# A nanobody against the helical face of an acyl carrier protein

A serine set between an aspartate and a leucine is the hallmark of acyl carrier proteins, where it anchors the arm that holds a growing acyl chain. In the acyl carrier protein of Malacoplasma iowae, the target here, that serine lay at one end of the site covered by a nanobody. Every structure and binding outcome below was computed, and none was measured in an experiment.

Target sequence: MNIKNDVIKIIKNELNIDLNEKKMGINFKEFGVDSLEIMELIIKIESEFDLSFPDDELLKLKTVNDLIGLIEQIKK

Starting nanobody: QVQLVESGGGLVQAGGSLRLSCAASGSIPSRNYSGWYRQAPGKQRELVATITSGGLAAYADSVKGRFTISRDNAKNTVYLQMNSLKPEDTAVYYCRHVSIPGGSSYEYWGQGTQVTVSS

Computed backbone of the complex, before any changes:
Amino acid sequence: MNIKNDVIKIIKNELNIDLNEKKMGINFKEFGVDSLEIMELIIKIESEFDLSFPDDELLKLKTVNDLIGLIEQIKK
Amino acid sequence: QVQLVESGGGLVQAGGSLRLSCAASGSIPSRNYSGWYRQAPGKQRELVATITSGGLAAYADSVKGRFTISRDNAKNTVYLQMNSLKPEDTAVYYCRHVSIPGGSSYEYWGQGTQVTVSS
């Protein structure tokens, strides 16, 4: 719950995108977020959550749900 | 404390190439990202390319296939190889470095280097 809400807030602040449940599973590309914007988002996420994503996991990220799942996995 | 010094800018004809360097002084934490931004007169600063400390790169669509970001961690230096340059690439290019130590981030910028592409 807190991770999901925090991620939604960060995405609104960084990308000016309002997320709903349907957008959480849609590829970032489908709502206009390019690979550079994703990398800038990742930098912000790593800072806010004090974590580090492996490069091979960054390559796999396609959706907001993927991002949330990866954060949850690392914080376990 | 990190200080960034860009070099390699200059005047080049369209179709030409330049290689920008960004040398970092000081100690760089292993958790870091480097990137190149550019700003043309009257335009917003835009991110051109970014690279992780492990070498994973991403590019703006406008430069894909023409620009390559790379890094030499032993030299604390990040490069931008710019090929097939166009007048639209004319801008001041800035190096940025972001370190994320212990729950906070540090962002460092270089002074910028001018790239001018003549037709």

Residues are numbered consecutively along each chain, without an antibody numbering scheme. From the target's S35, a helix presented the hydrophobic L36, M39 and I43 alongside the polar E40, E46 and S47. A loop containing D50 then led to a short helix bearing D55, L58 and L59. All mutations were in the nanobody, and each variant was built on, and compared with, the best design so far.

## The main helix and the edge at D55

The first variant, V98S in CDR3, was predicted to bind worse. Valine had rested against the target's I43, and the serine variant could not be placed on the target with confidence. A small hydroxyl side chain was probably a poor cover for an exposed isoleucine.

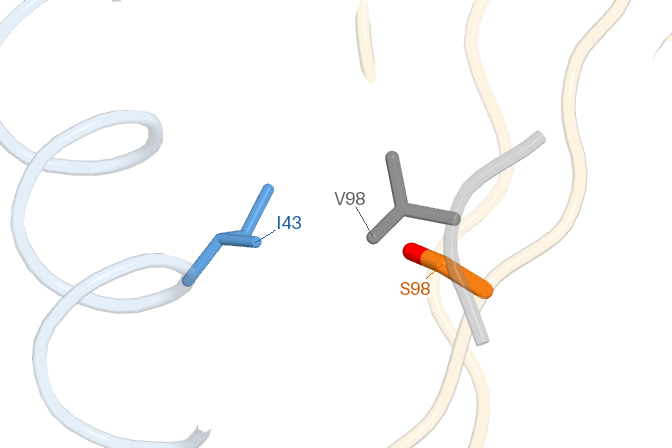
V98S beside the target's I43, with the old side chain in gray, the new one in orange and the target in blue. The close-ups each come from a single predicted structure, whose polar contacts are dashed; the text follows the consensus of the predictions, so the two can differ.

Combining G54R and A58V in CDR2 with S104Q in CDR3 made the modelled interaction weaker. The original residues had, respectively, grazed the target's D55, packed against its S35 and grazed its S47. No reliable binding geometry emerged, and the loss could not be assigned to any one mutation.

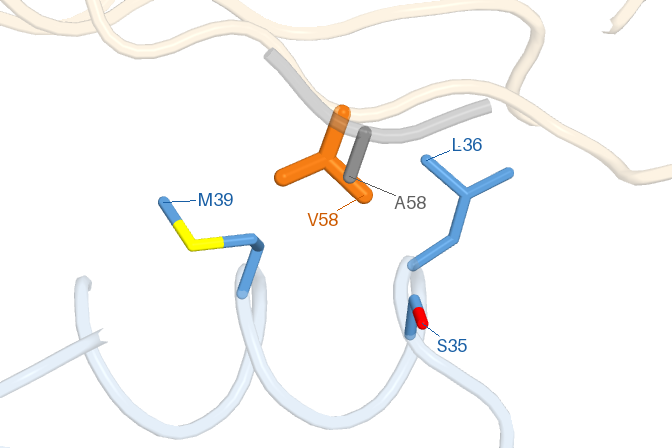
A58V with the target's S35, L36 and M39.

G54N alone was computed to be strongly unfavorable. Glycine had made only glancing contact with the target's D55, yet with asparagine the nanobody's placement became uncertain. Glycine needs little room and permits backbone angles that other residues resist, and either property may have mattered here.

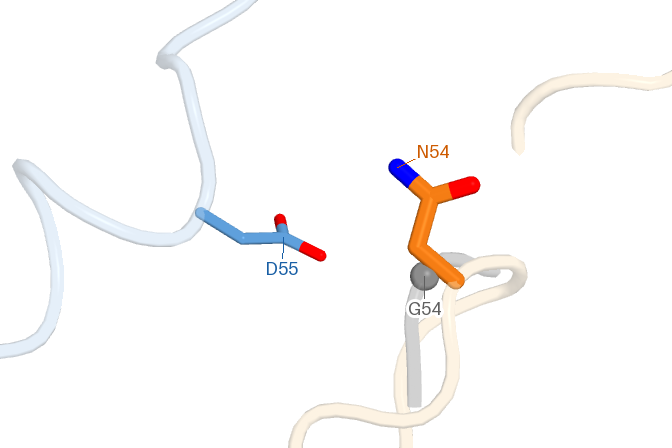
G54N next to the target's D55.

With T52S, also in CDR2, the nanobody was much less likely to bind, by the model. Threonine had donated a hydrogen bond to the target's D55, and the variant yielded no dependable arrangement. Since serine retains the hydroxyl, the missing methyl group was the likely cause. The starting design remained the best so far.

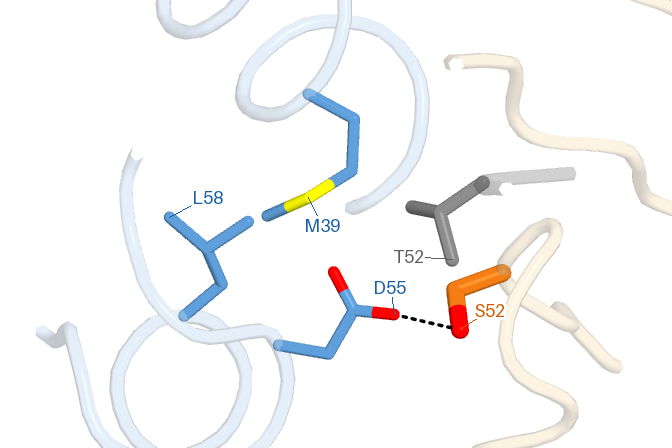
T52S among the target's M39, D55 and L58.

## CDR2 and CDR3 along the site

Together, A58V, V98I and S105L were predicted to stabilize the complex. Where alanine had reached only the target's S35, V58 also met L36 and M39. The binder's I98 stayed against I43, and L105 packed on the target's S47, which serine had scarcely reached. The backbone of the binder's G103 also gained a hydrogen bond to S47. Larger hydrophobic side chains plausibly filled space along the helix, though their individual shares were unknown. All three mutations were carried forward.

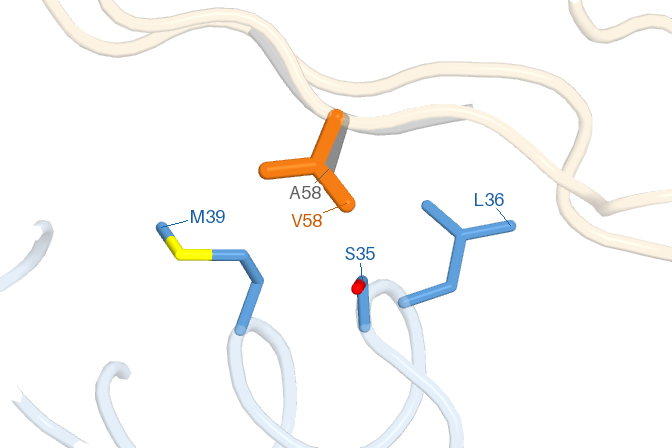
A58V against the target's S35, L36 and M39.

T52D was predicted to bind far worse. Threonine had both hydrogen-bonded to and packed against the target's D55, whereas the aspartate variant found no convincing orientation. The mutation replaced a donor with a negative charge facing another carboxylate, so repulsion was a reasonable inference.

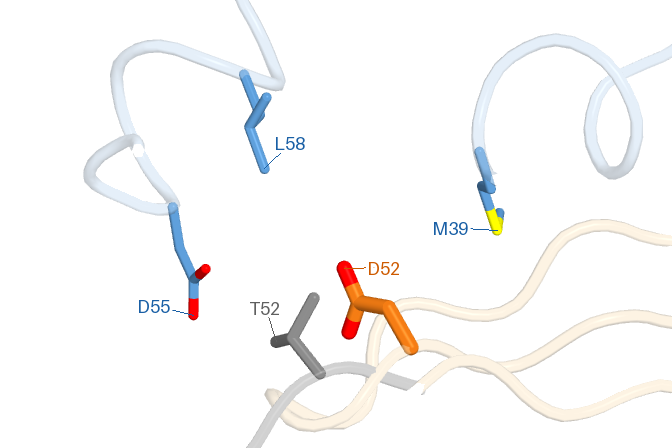
T52D with the target's M39, D55 and L58.

For G54K, the modelled interaction became much weaker. Lysine packed against the target's D55 more closely than glycine had, and the binder's Y37 picked up a hydrogen bond to the target's E40. These contacts did not explain the loss. No salt bridge formed, however, showing that opposite charges do not necessarily pair just because they are neighbors.

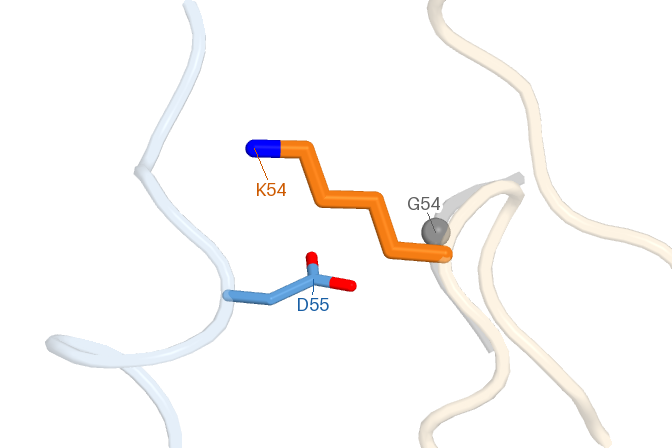
G54K beside the target's D55.

The CDR2 combination G54Q, L56P and Y59P was predicted to destabilize the complex severely. The binder's L56 had covered the target's D55, L58 and L59, while G54 and Y59 had only brushed D55 and L36, respectively. The variant could not be positioned reliably. Proline restricts the backbone and lacks an amide hydrogen, so distortion was plausible, but the glycine had been replaced as well.

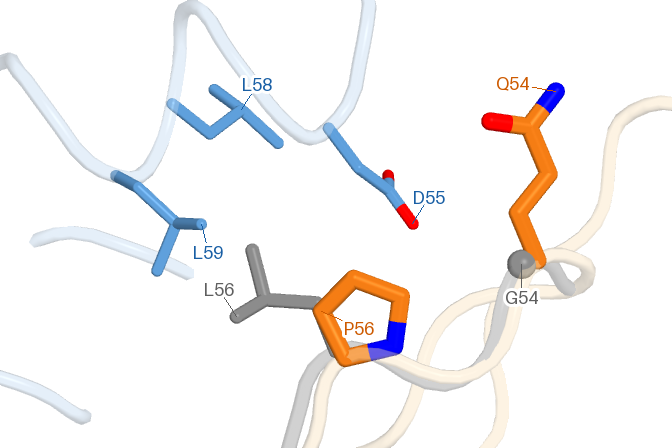
L56P and G54Q near the target's D55, L58 and L59, with the variant overlaid on the earlier design's pose.

S104R in CDR3 was computed to be favorable. Neither serine nor arginine made a persistent contact with the target, so direct interactions did not account for the gain. Long-range attraction to the acidic surface was one possibility. This variant became the best design so far.

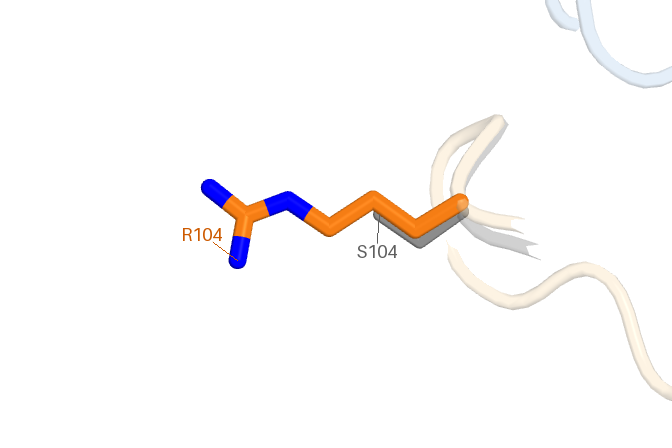
S104R, with no target residue near enough to be drawn.

## Polar anchors and the packing around them

A variant with Y33F in CDR1, T50S in CDR2 and R96K in CDR3 was predicted to bind worse. Phenylalanine kept tyrosine's packing on the target's M39 and I43 and reached L58, but lost the contact and hydrogen bond with E46. Serine retained threonine's contact with M39, touched L36 and hydrogen-bonded to S35. Lysine lay against L36 and did not reproduce arginine's salt bridge with E40.

The nanobody also shifted. Its Y37 met the target's D34 and L36, while its L47, L56 and V58 lost contact with the target's E40, L58 and L36, respectively. Although each mutation looked conservative, the new contacts apparently did not make up for those surrendered.

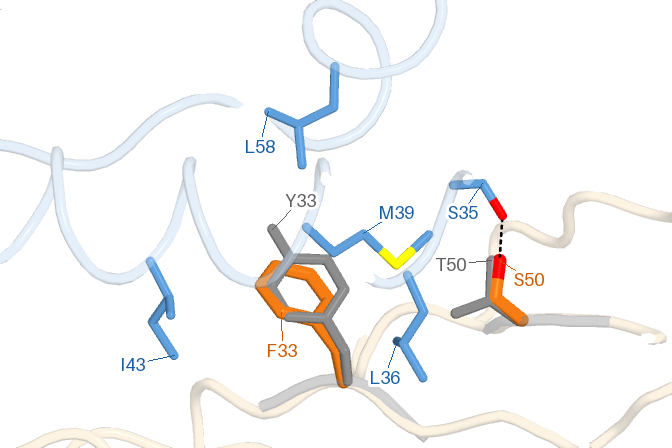
Y33F and T50S with the target's S35, L36, M39, I43 and L58, the old binder overlaid on the new pose.

V58N left the nanobody far less likely to bind, by the model. Valine had fitted against the target's S35, L36 and M39, and no trustworthy placement was found with asparagine. An amide needs hydrogen-bonding partners, which this largely hydrophobic patch was probably unable to supply.

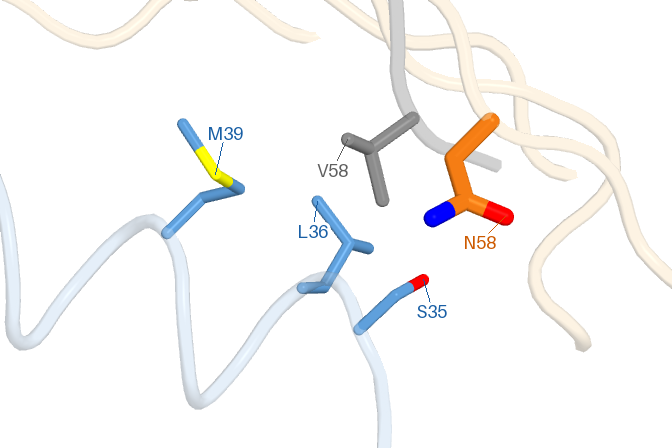
V58N facing the target's S35, L36 and M39.

The modelled interaction weakened with G103A in CDR3. The glycine backbone had hydrogen-bonded to the target's S47 and D50, whereas alanine merely packed against D50. Its methyl group may have kept the backbone from approaching closely enough.

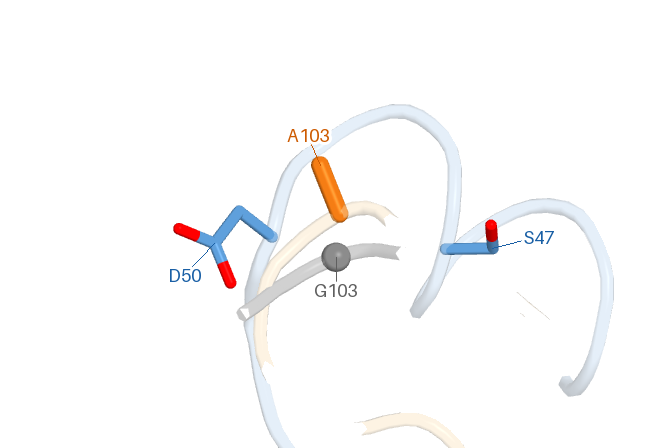
G103A with the target's S47 and D50.

T52S, now tested in the updated design, was computed to be unfavorable, though less severely than before. This time serine visibly preserved threonine's hydrogen bond to the target's D55. That bond alone was therefore insufficient, suggesting that threonine's branched shape helped with packing or with orienting the loop.

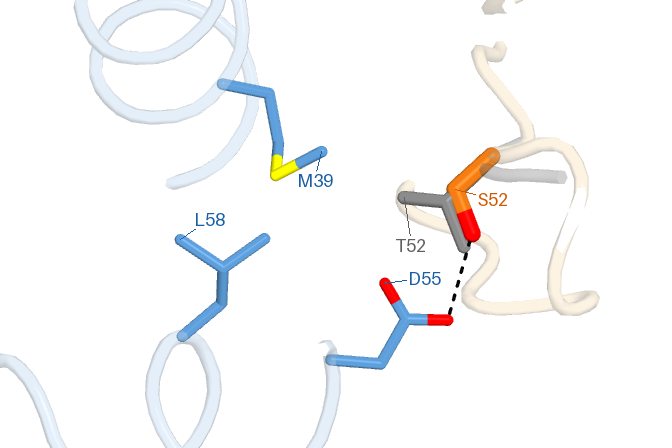
T52S in the updated design, with the target's M39, D55 and L58.

## The acidic surroundings of the hydrophobic patch

G54R on its own was predicted to destabilize the complex. Arginine lay against the target's D55, which glycine had only skimmed, but like lysine it formed no salt bridge. Asparagine, lysine and arginine had each fared worse than glycine, pointing to a restriction on space or backbone shape more than on charge.

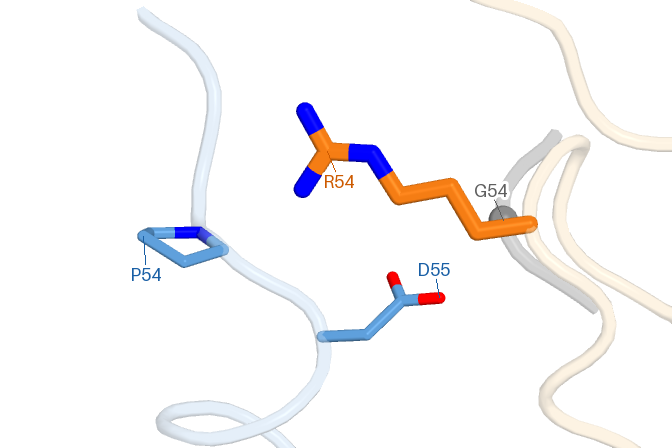
G54R near the target's P54 and D55.

With Y33W, L56R and I100L together, the nanobody was predicted to bind much worse. Its Y33 had contacted the target's M39, I43 and E46, its L56 had covered D55, L58 and L59, and its I100 in CDR3 had packed on I43, E46 and S47. The variant's position on the target was unresolved. A bulkier ring, a charge against leucines or altered branching could each have disturbed the fit.

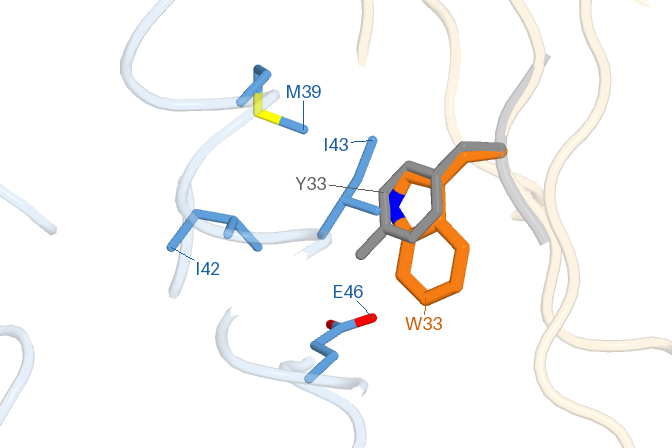
Y33W with the target's M39, I42, I43 and E46, the variant overlaid on the earlier design's pose.

R96E made binding less likely, by the model. Arginine's salt bridge with the target's E40 disappeared, and glutamate found no lasting partner, as expected when like charges face each other. The binder's R31 gained hydrogen bonds to the backbone of the target's E46 and L51, evidently without compensating.

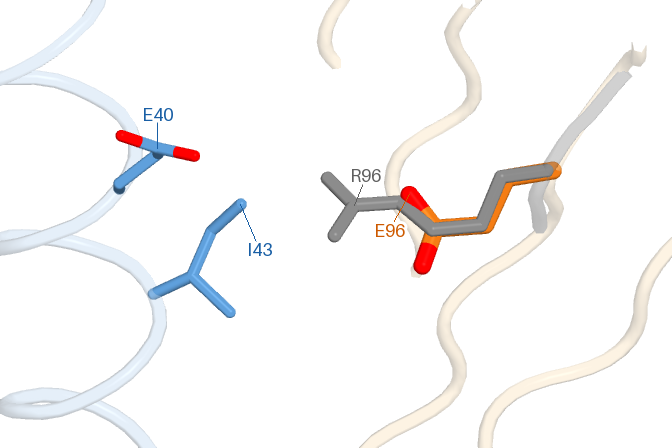
R96E with the target's E40 and I43.

S53D in CDR2 was predicted to bind better and was kept. Neither the old nor the new residue touched the target consistently, so the contacts left the gain unexplained. An effect on loop conformation was conceivable.

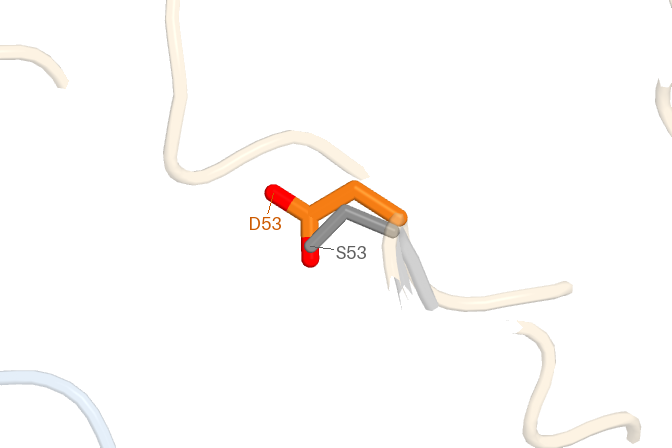
S53D, with no target residue close enough to be shown.

## What the target favors

The best design overall carried S53D, A58V, V98I, S104R and S105L. It was predicted to bind far better than the starting nanobody, with moderate confidence in the modelled interface.

Final nanobody: QVQLVESGGGLVQAGGSLRLSCAASGSIPSRNYSGWYRQAPGKQRELVATITDGGLAVYADSVKGRFTISRDNAKNTVYLQMNSLKPEDTAVYYCRHISIPGGRLYEYWGQGTQVTVSS

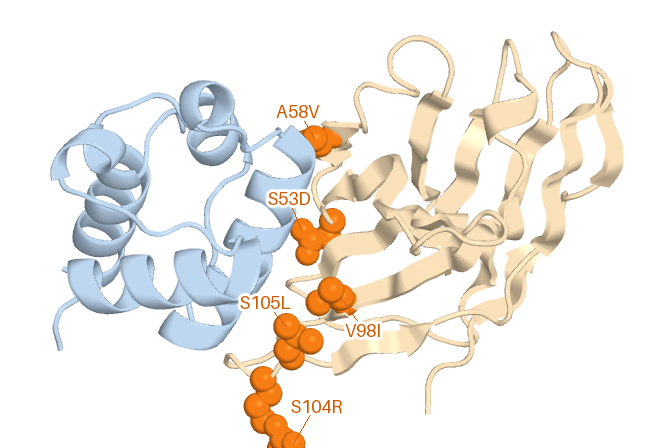
The final complex, with the target in pale blue, the binder in pale orange and side chains that differ from the start as orange spheres.

The predictions favored hydrophobic cover along the target's main helix: the binder's V58 over S35, L36 and M39, its Y33, I98 and I100 around I43, and its L105 against S47. The binder's L47 and T50 added packing on that helix, and its L56 covered the target's L58 and L59.

Around this patch, the predictions favored positive charges and hydrogen-bond donors placed to meet the target's carboxylates. The binder's R96 paired with E40, Y33 bonded to E46, T52 bonded to D55, and the G103 backbone reached S47 and D50. In the final model its R31 also formed salt bridges with E46 and D55, while its K64 lay near the like-charged K29 of the target, a possible liability that went untested. R104 and D53 both helped without steady contacts, so no simple rule about net charge emerged.

The changes to avoid, by these predictions, were polar residues at binder positions 58 and 98, acidic residues at 52 and 96, serine in place of T52, and side chains in place of the glycines at 54 and 103.